# DUF3168 domain-containing protein and a nanobody: substitutions worked step by step

The target is a DUF3168 domain-containing protein, and the binder is a nanobody. Residues are numbered sequentially along each chain shown.

Target sequence: MLLSEVREYLKTKIECPQWYIGKIDATKEQCIGIYSIRGPRNHIALGGLENTSYSTKAISILVHWGKNANIAEQKAQEVFNVLFGQDAVIGGKRVIDFKMITTEPIGVGTDKNNIYEYVIEVNIIHER

Starting nanobody, the first template: EVQLVESGGGLVQAGGSLRLSCVASGITGRLIIMAWYRQPPGNERDWVATIAIVGSEYADSVKGRFTVSRDNAKNTLYLQMNSLEPEDTATYYCWDWKNDIWGQGTLVTVSS

A model of the two together, with the target as the first chain:
Amino acid sequence: MLLSEVREYLKTKIECPQWYIGKIDATKEQCIGIYSIRGPRNHIALGGLENTSYSTKAISILVHWGKNANIAEQKAQEVFNVLFGQDAVIGGKRVIDFKMITTEPIGVGTDKNNIYEYVIEVNIIHER
Amino acid sequence: EVQLVESGGGLVQAGGSLRLSCVASGITGRLIIMAWYRQPPGNERDWVATIAIVGSEYADSVKGRFTVSRDNAKNTLYLQMNSLEPEDTATYYCWDWKNDIWGQGTLVTVSS
């Protein structure tokens, strides 16, 4: 499952002026970045993948959303809610579960431009 | 501007331990997601470990021997390396997930 496929799915559910993969342009007042968590969670152990119908895509979502804390929190909650407990097809693959690693959006303060940021960590369990 | 500086590299015998540090400067807020990479002599950069908001991940080759941690008050990422092997010889880099910025690296040499 590609990050770009996840982005396209989220774009159908969330209004956002700018989407990024692997980084953000912090000069934008409102954007969402989608990132892989690099490591073995994106890879099935040798032998395990061939014997399962499912794979896991571990991602993090950075919600970078203006200078108003309440608005930024509300947007981050909106993003969380389109994942948690939802059915989906992403990149032509059925999503079995959105396993929320962060049980709510996690506020990480502001960046150098005083833009509020939230992080959502999720494992997407999907058909192979 | 965000800058990352690694330290703590050096020469160590096989079976030994080192602790690497990566100090971030010029950040507003907190470190979010950070990673360690290593570049063995004459090879490409390989992923070693990532620390996220919740939990951490390791390459299979270092799992059980290396531990990533952080101190948000000091804006510092750590890599504790135990049971070092000659194949761990590399220049170690830290990476900031949000800004896609690399440190300058610190050399670790593990002698047999």

Structures and outcomes alike are computed, not measured: the effect of each substitution is inferred from how a structure prediction model rates the interface.

## Step 1: p.Thr28Asn with p.Arg30Thr

Q: Two CDR1 residues of the binder change together. Thr28 becomes the amide Asn, and the long, charged Arg30 becomes the small, polar Thr. What happens to predicted affinity?

A: Predicted affinity stays about the same, and the template is unchanged. Thr28 rests against the target's Asp111 and Lys112; Asn28 keeps both contacts and adds a side-chain hydrogen bond to the backbone of Lys112. Arg30 lies against the target's Val108, where Thr30 instead makes a side-chain hydrogen bond to that residue's backbone. The likely reading is that one set of modest contacts replaces another, with no charge partner lost when Arg30 goes.

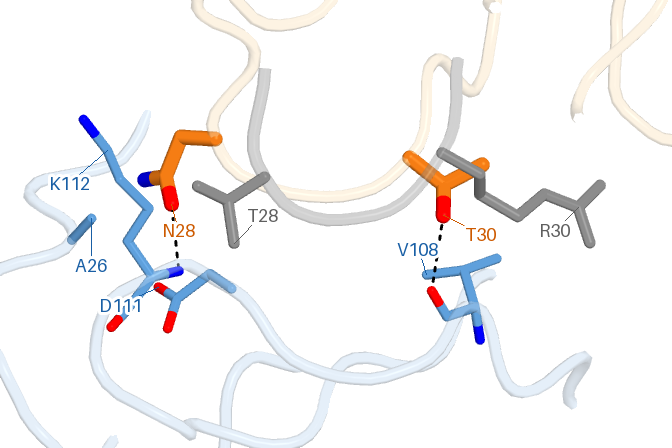
Close-up of p.Thr28Asn and p.Arg30Thr, with the old binder laid onto the new pose: old side chains gray, new ones orange, and target residues Ala26, Val108, Asp111 and Lys112 blue. In every panel, a dashed line is a polar contact in that particular model; some don't hold up in repeat predictions, and the text doesn't count them.

## Step 2: p.Ile53Leu

Q: In CDR2, the binder's Ile53 becomes Leu, an isomer with the same atoms branched differently. Does so small a substitution matter?

A: It does: predicted affinity decreases, and the template stays. Ile53 packs against the target's Ile106 and Val119, while its backbone hydrogen-bonds to the target's Glu121. For Leu53 the model settles on no trustworthy placement, so there are no new contacts to compare. Since hydrophobicity and size barely change, side-chain shape may be what counts, but that is only an inference.

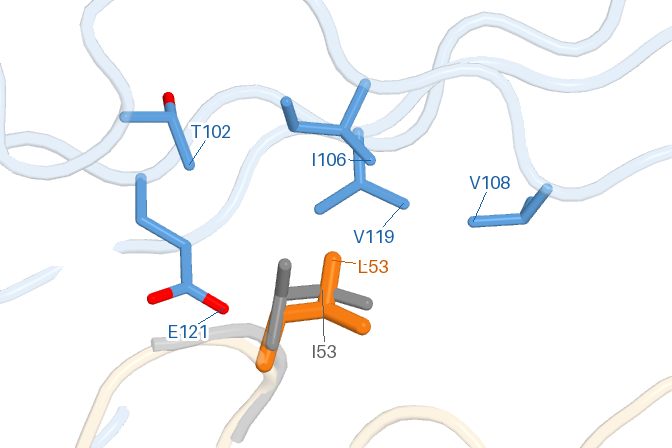
Close-up of p.Ile53Leu with target residues Thr102, Ile106, Val108, Val119 and Glu121.

## Step 3: p.Val54Lys

Q: The next CDR2 residue, Val54, becomes Lys, exchanging a compact hydrophobic side chain for a long, positively charged one. How does the design fare?

A: Predicted affinity decreases, so Val54 remains in the template. Val54 packs against the target's Ile101, a hydrophobic neighbor. The model gives no reliable placement for Lys54, so its contacts cannot be read. A plausible reason is that a charged group gains little beside Ile101 and pays a cost for leaving water.

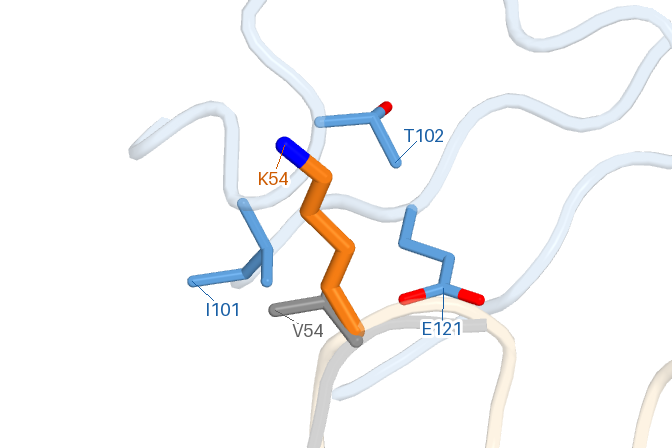
Close-up of p.Val54Lys with target residues Ile101, Thr102 and Glu121.

## Step 4: p.Glu57Arg with p.Lys98Arg

Q: Glu57 in CDR2 has its charge reversed to Arg, while Lys98 in CDR3 becomes Arg and keeps its positive charge. What does the pair do?

A: The pair lowers predicted affinity, and neither substitution is carried forward. In the template, Glu57 forms a salt bridge with the target's Arg41, and Lys98 forms one with the target's Glu117 while also packing on Leu62. Neither new side chain is placed with confidence. Arg57 would set positive charge near positive charge, which probably hurts, but the two substitutions came together and their effects cannot be separated.

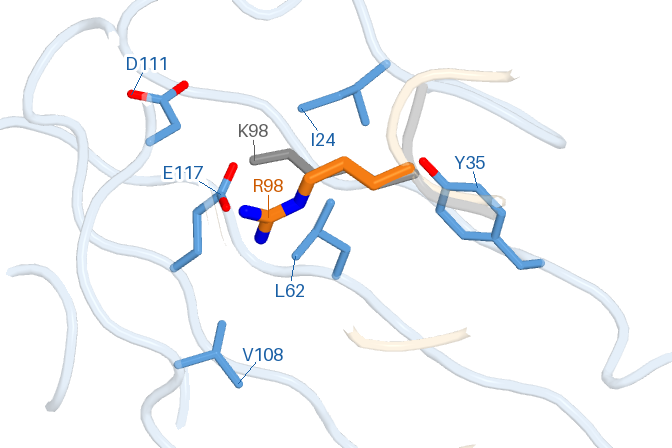
Close-up of p.Lys98Arg, with the variant laid onto the earlier design's pose, and target residues Ile24, Tyr35, Leu62, Val108, Asp111 and Glu117.

## Step 5: p.Gly55Gln

Q: Gly55, in CDR2, has no side chain and no steady contact with the target. What if it becomes Gln, which is long and polar?

A: Predicted affinity increases greatly, and p.Gly55Gln enters the template. Gln55 packs against the target's Ile37 and Ile101, hydrogen-bonds with Asn123, and makes a backbone hydrogen bond to Glu121. The whole pose also shifts: Ile32 now reaches Leu62, and Ile33 reaches Tyr35 and Ser60, while Lys98 loses its packing on Leu62. The new side chain probably helps by filling an empty position with both packing and polar contact, though the shift in pose may contribute too.

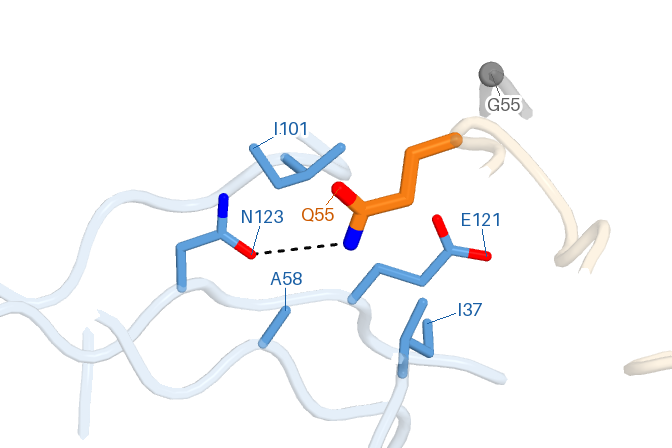
Close-up of p.Gly55Gln with target residues Ile37, Ala58, Ile101, Glu121 and Asn123.

## Step 6: p.Ile53Tyr with p.Asn99Asp

Q: With Gln55 in place, Ile53 in CDR2 becomes the large aromatic Tyr, and Asn99 in CDR3 becomes the acidic Asp. Is the pair an improvement?

A: No, predicted affinity decreases and the template holds. Ile53 packs on the target's Val119; Tyr53 turns to Ile106 and Val108, keeping the backbone hydrogen bond to Glu121. Residue 99 has only a marginal contact with Lys23 in either form. Elsewhere, Ile32 loses Leu62 and Val119, although Arg30 gains a salt bridge with Glu117. The bulk of Tyr53 may disturb the neighboring packing, but the paired design leaves its share unproven.

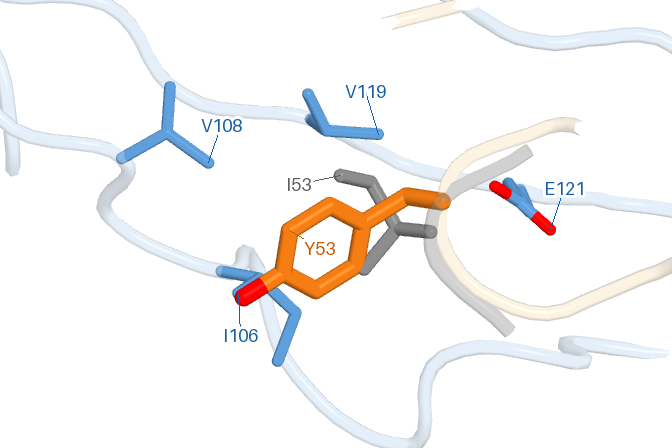
Close-up of p.Ile53Tyr with target residues Ile106, Val108, Val119 and Glu121.

## Step 7: p.Ile33Phe with p.Gln55Leu

Q: Ile33 in CDR1 becomes the bulkier, aromatic Phe, and Gln55 in CDR2 becomes Leu, of similar size but without the amide. What follows?

A: A decrease in predicted affinity follows, and the template keeps Ile33 and Gln55. Phe33 still packs on the target's Tyr35 and Ser60, as Ile33 does. Leu55 keeps Ile37, Ile101 and the backbone hydrogen bond to Glu121, but loses the hydrogen bond with Asn123. That loss is a likely contributor, since Leu has no polar group to replace it; Phe33 cannot be cleared of blame.

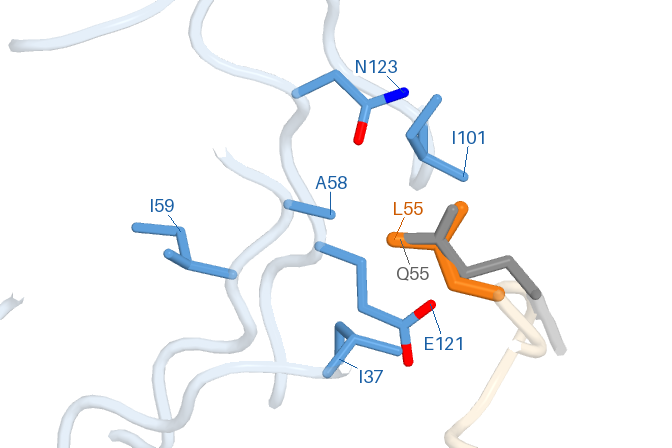
Close-up of p.Gln55Leu with target residues Ile37, Ala58, Ile59, Ile101, Glu121 and Asn123.

## Step 8: p.Val54Leu

Q: Residue 54 in CDR2 is tried again, this time as Leu, which stays hydrophobic but is slightly larger than Val. Does the extra size pay?

A: Not by itself: predicted affinity is about unchanged, and the template keeps Val54. Leu54 retains the packing on the target's Ile101 and the backbone hydrogen bond to Glu121, and adds a contact with Thr102. Meanwhile Gln55 loses its own backbone hydrogen bond to Glu121. The small gain and small loss may offset each other.

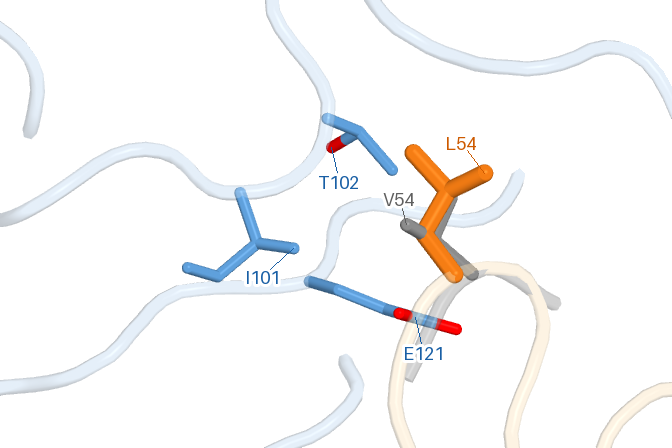
Close-up of p.Val54Leu with target residues Ile101, Thr102 and Glu121.

## Step 9: p.Glu57Asp

Q: Glu57 in CDR2 becomes Asp, with the same negative charge on a shorter side chain. Does the length matter?

A: Hardly: there is no clear change in predicted affinity, and Glu57 stays in the template. In the shifted pose, Glu57 packs on the target's Ile37 and Arg38. Asp57 gives up Ile37 but forms a salt bridge with Arg38. Keeping the acid probably lets the shorter side chain make up for its lost packing.

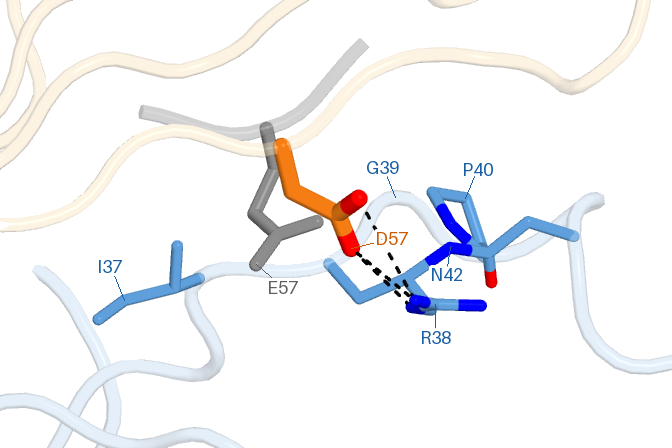
Close-up of p.Glu57Asp with target residues Ile37, Arg38, Gly39, Pro40 and Asn42.

## Step 10: p.Arg30Gln

Q: Arg30 in CDR1 becomes Gln, which is polar but uncharged. Is the positive charge needed?

A: Apparently not, as predicted affinity holds steady; the template still carries Arg30. Both residues pack on the target's Val108 and pair with it backbone to backbone. The substitution leaves those contacts intact, and the template's Arg30 has no salt bridge to lose.

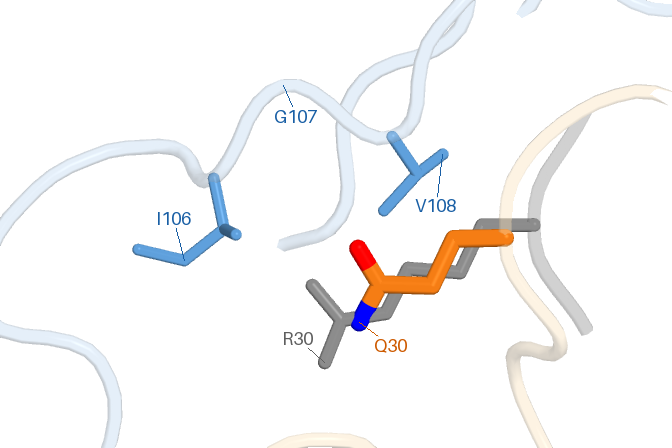
Close-up of p.Arg30Gln with target residues Ile106, Gly107 and Val108.

## Step 11: p.Ala52Leu with p.Gln55Leu

Q: Two CDR2 residues become Leu: the small Ala52 and the polar Gln55. Does more hydrophobic surface help?

A: Predicted affinity decreases sharply, and the template is untouched. Leu52 touches the same target residues as Ala52, Ile37 and Glu121. Leu55 keeps Ile101 but loses Ile37 and both hydrogen bonds, with Glu121 and Asn123. Ile32 and Ile33 in CDR1 also lose contacts. Extra bulk at residue 52 and lost polarity at residue 55 are both plausible causes, and this pair cannot apportion them.

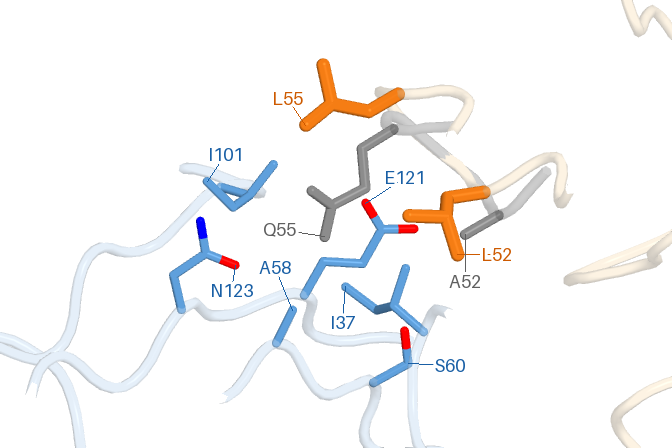
Close-up of p.Gln55Leu and p.Ala52Leu with target residues Ile37, Ala58, Ser60, Ile101, Glu121 and Asn123.

## Step 12: p.Val54Leu with p.Trp97Met

Q: Leu returns at residue 54 in CDR2, now joined by a CDR3 substitution: the broad, aromatic Trp97 becomes the slimmer, flexible Met. What does the combination do?

A: It raises predicted affinity by a large margin, and both substitutions enter the template. Leu54 again adds Thr102 to its contacts. Trp97 packs on the target's Gly22, Tyr35 and Leu62 and hydrogen-bonds to the backbone of Gly22; Met97 keeps only Tyr35. Lys98 regains its packing on Leu62, but several other contacts disappear, so the contacts do not explain the size of the gain. Because p.Val54Leu alone changed little, p.Trp97Met or its combination with Leu54 probably matters most, though Met97 was never tried alone.

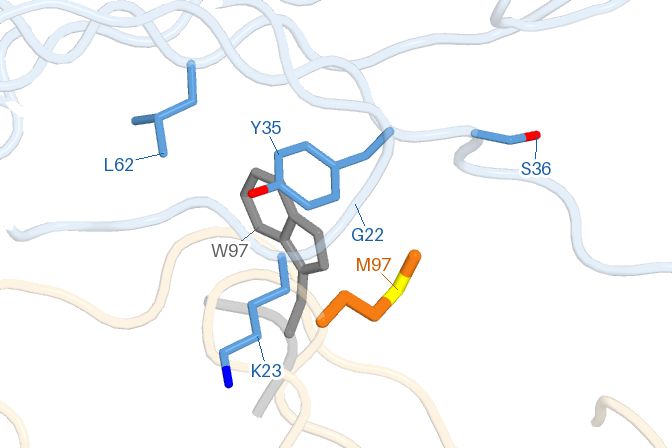
Close-up of p.Trp97Met with target residues Gly22, Lys23, Tyr35, Ser36 and Leu62.

## Step 13: p.Ile33Met with p.Leu54Met

Q: Met now replaces two hydrophobic residues, Ile33 in CDR1 and Leu54 in CDR2. Does its flexibility help here as well?

A: Predicted affinity decreases, leaving the template as it was. Met33 actually touches more of the target, adding Ile37 and Ser60 to Tyr35. Met54 keeps Thr102 and the backbone hydrogen bond to Glu121 but loses Ile101. That lost hydrophobic contact may contribute, yet the pair does not show which substitution is responsible.

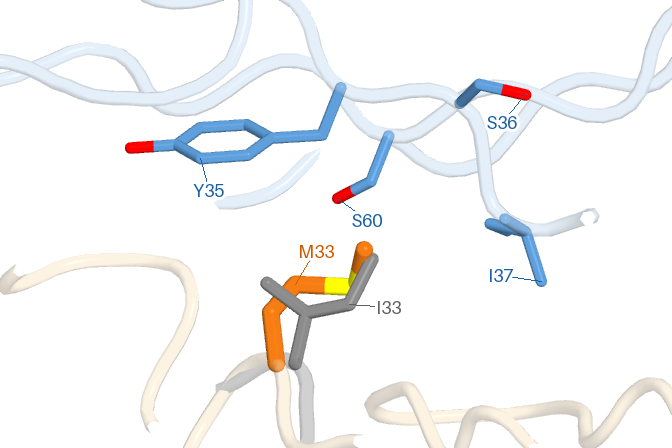
Close-up of p.Ile33Met with target residues Tyr35, Ser36, Ile37 and Ser60.

## Step 14: p.Thr28Ile with p.Asp100Ser

Q: Thr28 in CDR1 becomes the hydrophobic Ile, while Asp100 in CDR3 becomes Ser and loses its charge. Does either feature seem essential?

A: Neither does, since predicted affinity is about level with the template, which is retained. Ile28 still packs on the target's Asp111 and Lys112, and Ser100 still packs on Lys23. The preserved contacts fit the flat result, though two opposing effects could also cancel.

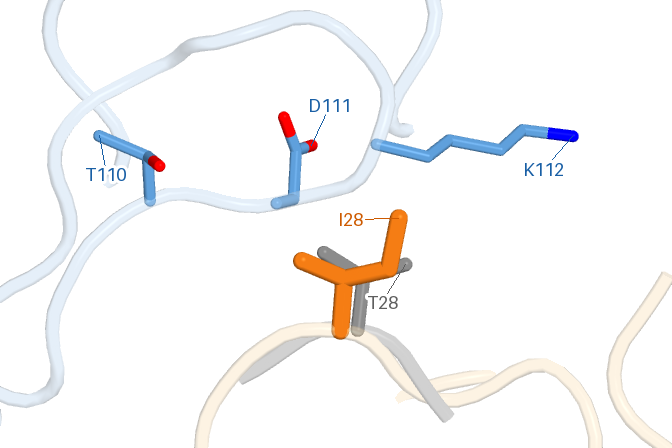
Close-up of p.Thr28Ile with target residues Thr110, Asp111 and Lys112.

## Step 15: p.Glu57Ile

Q: Glu57 in CDR2 becomes Ile, which removes the acid but keeps a side chain able to pack. Is packing enough?

A: It is not: predicted affinity decreases, and Glu57 stays. Ile57 keeps the packing on the target's Ile37 and Arg38 but loses the template's salt bridge with Arg38. Losing that charge pairing is the likely cause, consistent with Asp having been tolerated here.

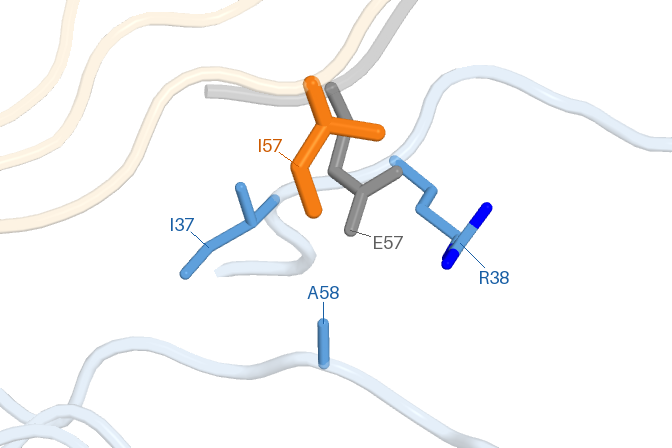
Close-up of p.Glu57Ile with target residues Ile37, Arg38 and Ala58.

## Step 16: p.Thr50Val with p.Asp100Lys

Q: Thr50 in CDR2 becomes Val, almost the same size but without the hydroxyl, and Asp100 in CDR3 reverses its charge to Lys. What is the effect?

A: Together they reduce predicted affinity, so the template stands. Thr50 packs on the target's Ile37 and hydrogen-bonds to its backbone; Val50 can only pack. Lys100 is left with a marginal contact with the target's Lys23, a like charge. Both changes look unfavorable, but their shares are unknown.

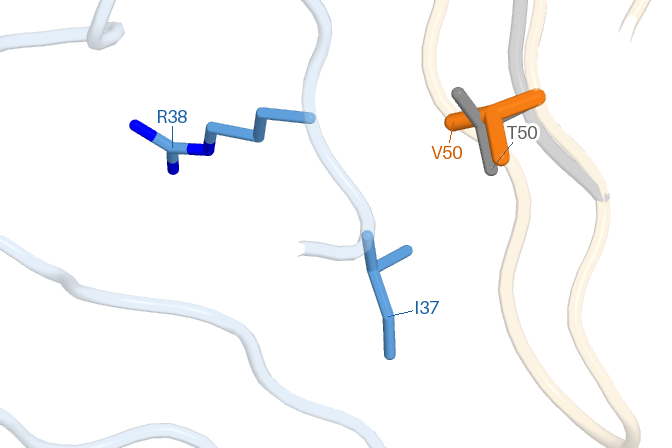
Close-up of p.Thr50Val with target residues Ile37 and Arg38.

## Step 17: p.Ile33Thr with p.Ala52Pro

Q: Ile33 in CDR1 becomes the smaller, polar Thr, and Ala52 in CDR2 becomes the rigid Pro. Can the interface absorb both?

A: Predicted affinity drops steeply, and the template is kept. Thr33 trades Ile33's packing on the target's Tyr35 for a hydrogen bond with Glu121. Pro52 leaves Ile37 for Glu121, and Thr50 loses all its contacts with Ile37. Lost hydrophobic packing and a stiffened backbone may both contribute, but the pair does not separate them.

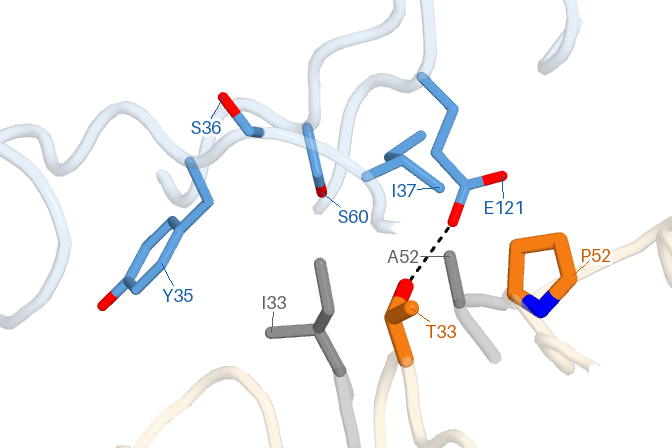
Close-up of p.Ile33Thr and p.Ala52Pro with target residues Tyr35, Ser36, Ile37, Ser60 and Glu121.

## The resulting design

The best design is the template left after the last step. It carries p.Gly55Gln, p.Val54Leu and p.Trp97Met, and its predicted affinity is far higher than that of the starting nanobody.

Final nanobody: EVQLVESGGGLVQAGGSLRLSCVASGITGRLIIMAWYRQPPGNERDWVATIAILQSEYADSVKGRFTVSRDNAKNTLYLQMNSLEPEDTATYYCWDMKNDIWGQGTLVTVSS

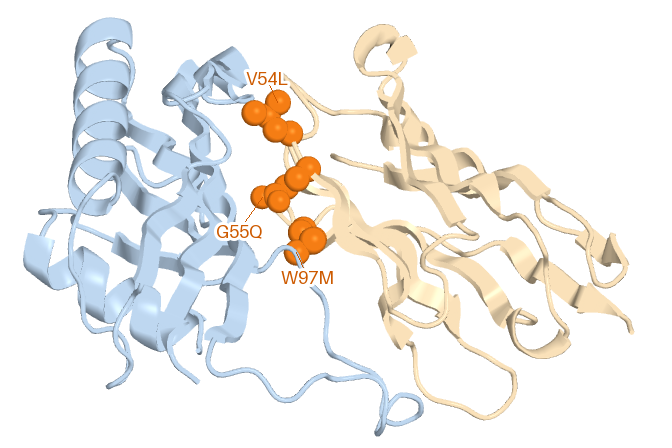
The whole final complex, with the target pale blue, the binder pale orange, and the side chains that differ from the start shown as orange spheres.

## What this target wants from a binder

The predictions favor a CDR2 that combines hydrophobic and polar side chains. Residue 53 is best left as Ile, against the target's Val119; Leu lowered predicted affinity alone, and Tyr did so in a pair. Residue 54 suits a medium-sized aliphatic side chain beside Ile101 and Thr102: Val and Leu perform alike alone, whereas Lys is unfavorable. Residue 55 gives the clearest lesson, since Gln far outperforms Gly. Leu there appeared only in losing pairs, so the value of the amide near Asn123 is likely but not isolated.

Residue 57 should be acidic to face the target's Arg38. Glu and Asp are about equal, while Ile is worse. Thr50 and the small Ala52 are worth keeping near Ile37, though the evidence comes only from pairs.

In CDR1, Ile33 is the cautious choice against Tyr35, because Phe, Met and Thr all appeared in losing pairs. Residues 28 and 30 tolerate varied side chains. In CDR3, Met97 accompanies a large predicted gain that its contacts do not explain. Lys98 pairs with Glu117 and is sensibly retained, although its replacement was never tested alone. At residue 100, near Lys23, Ser appears acceptable, and a positive charge is best avoided on present evidence.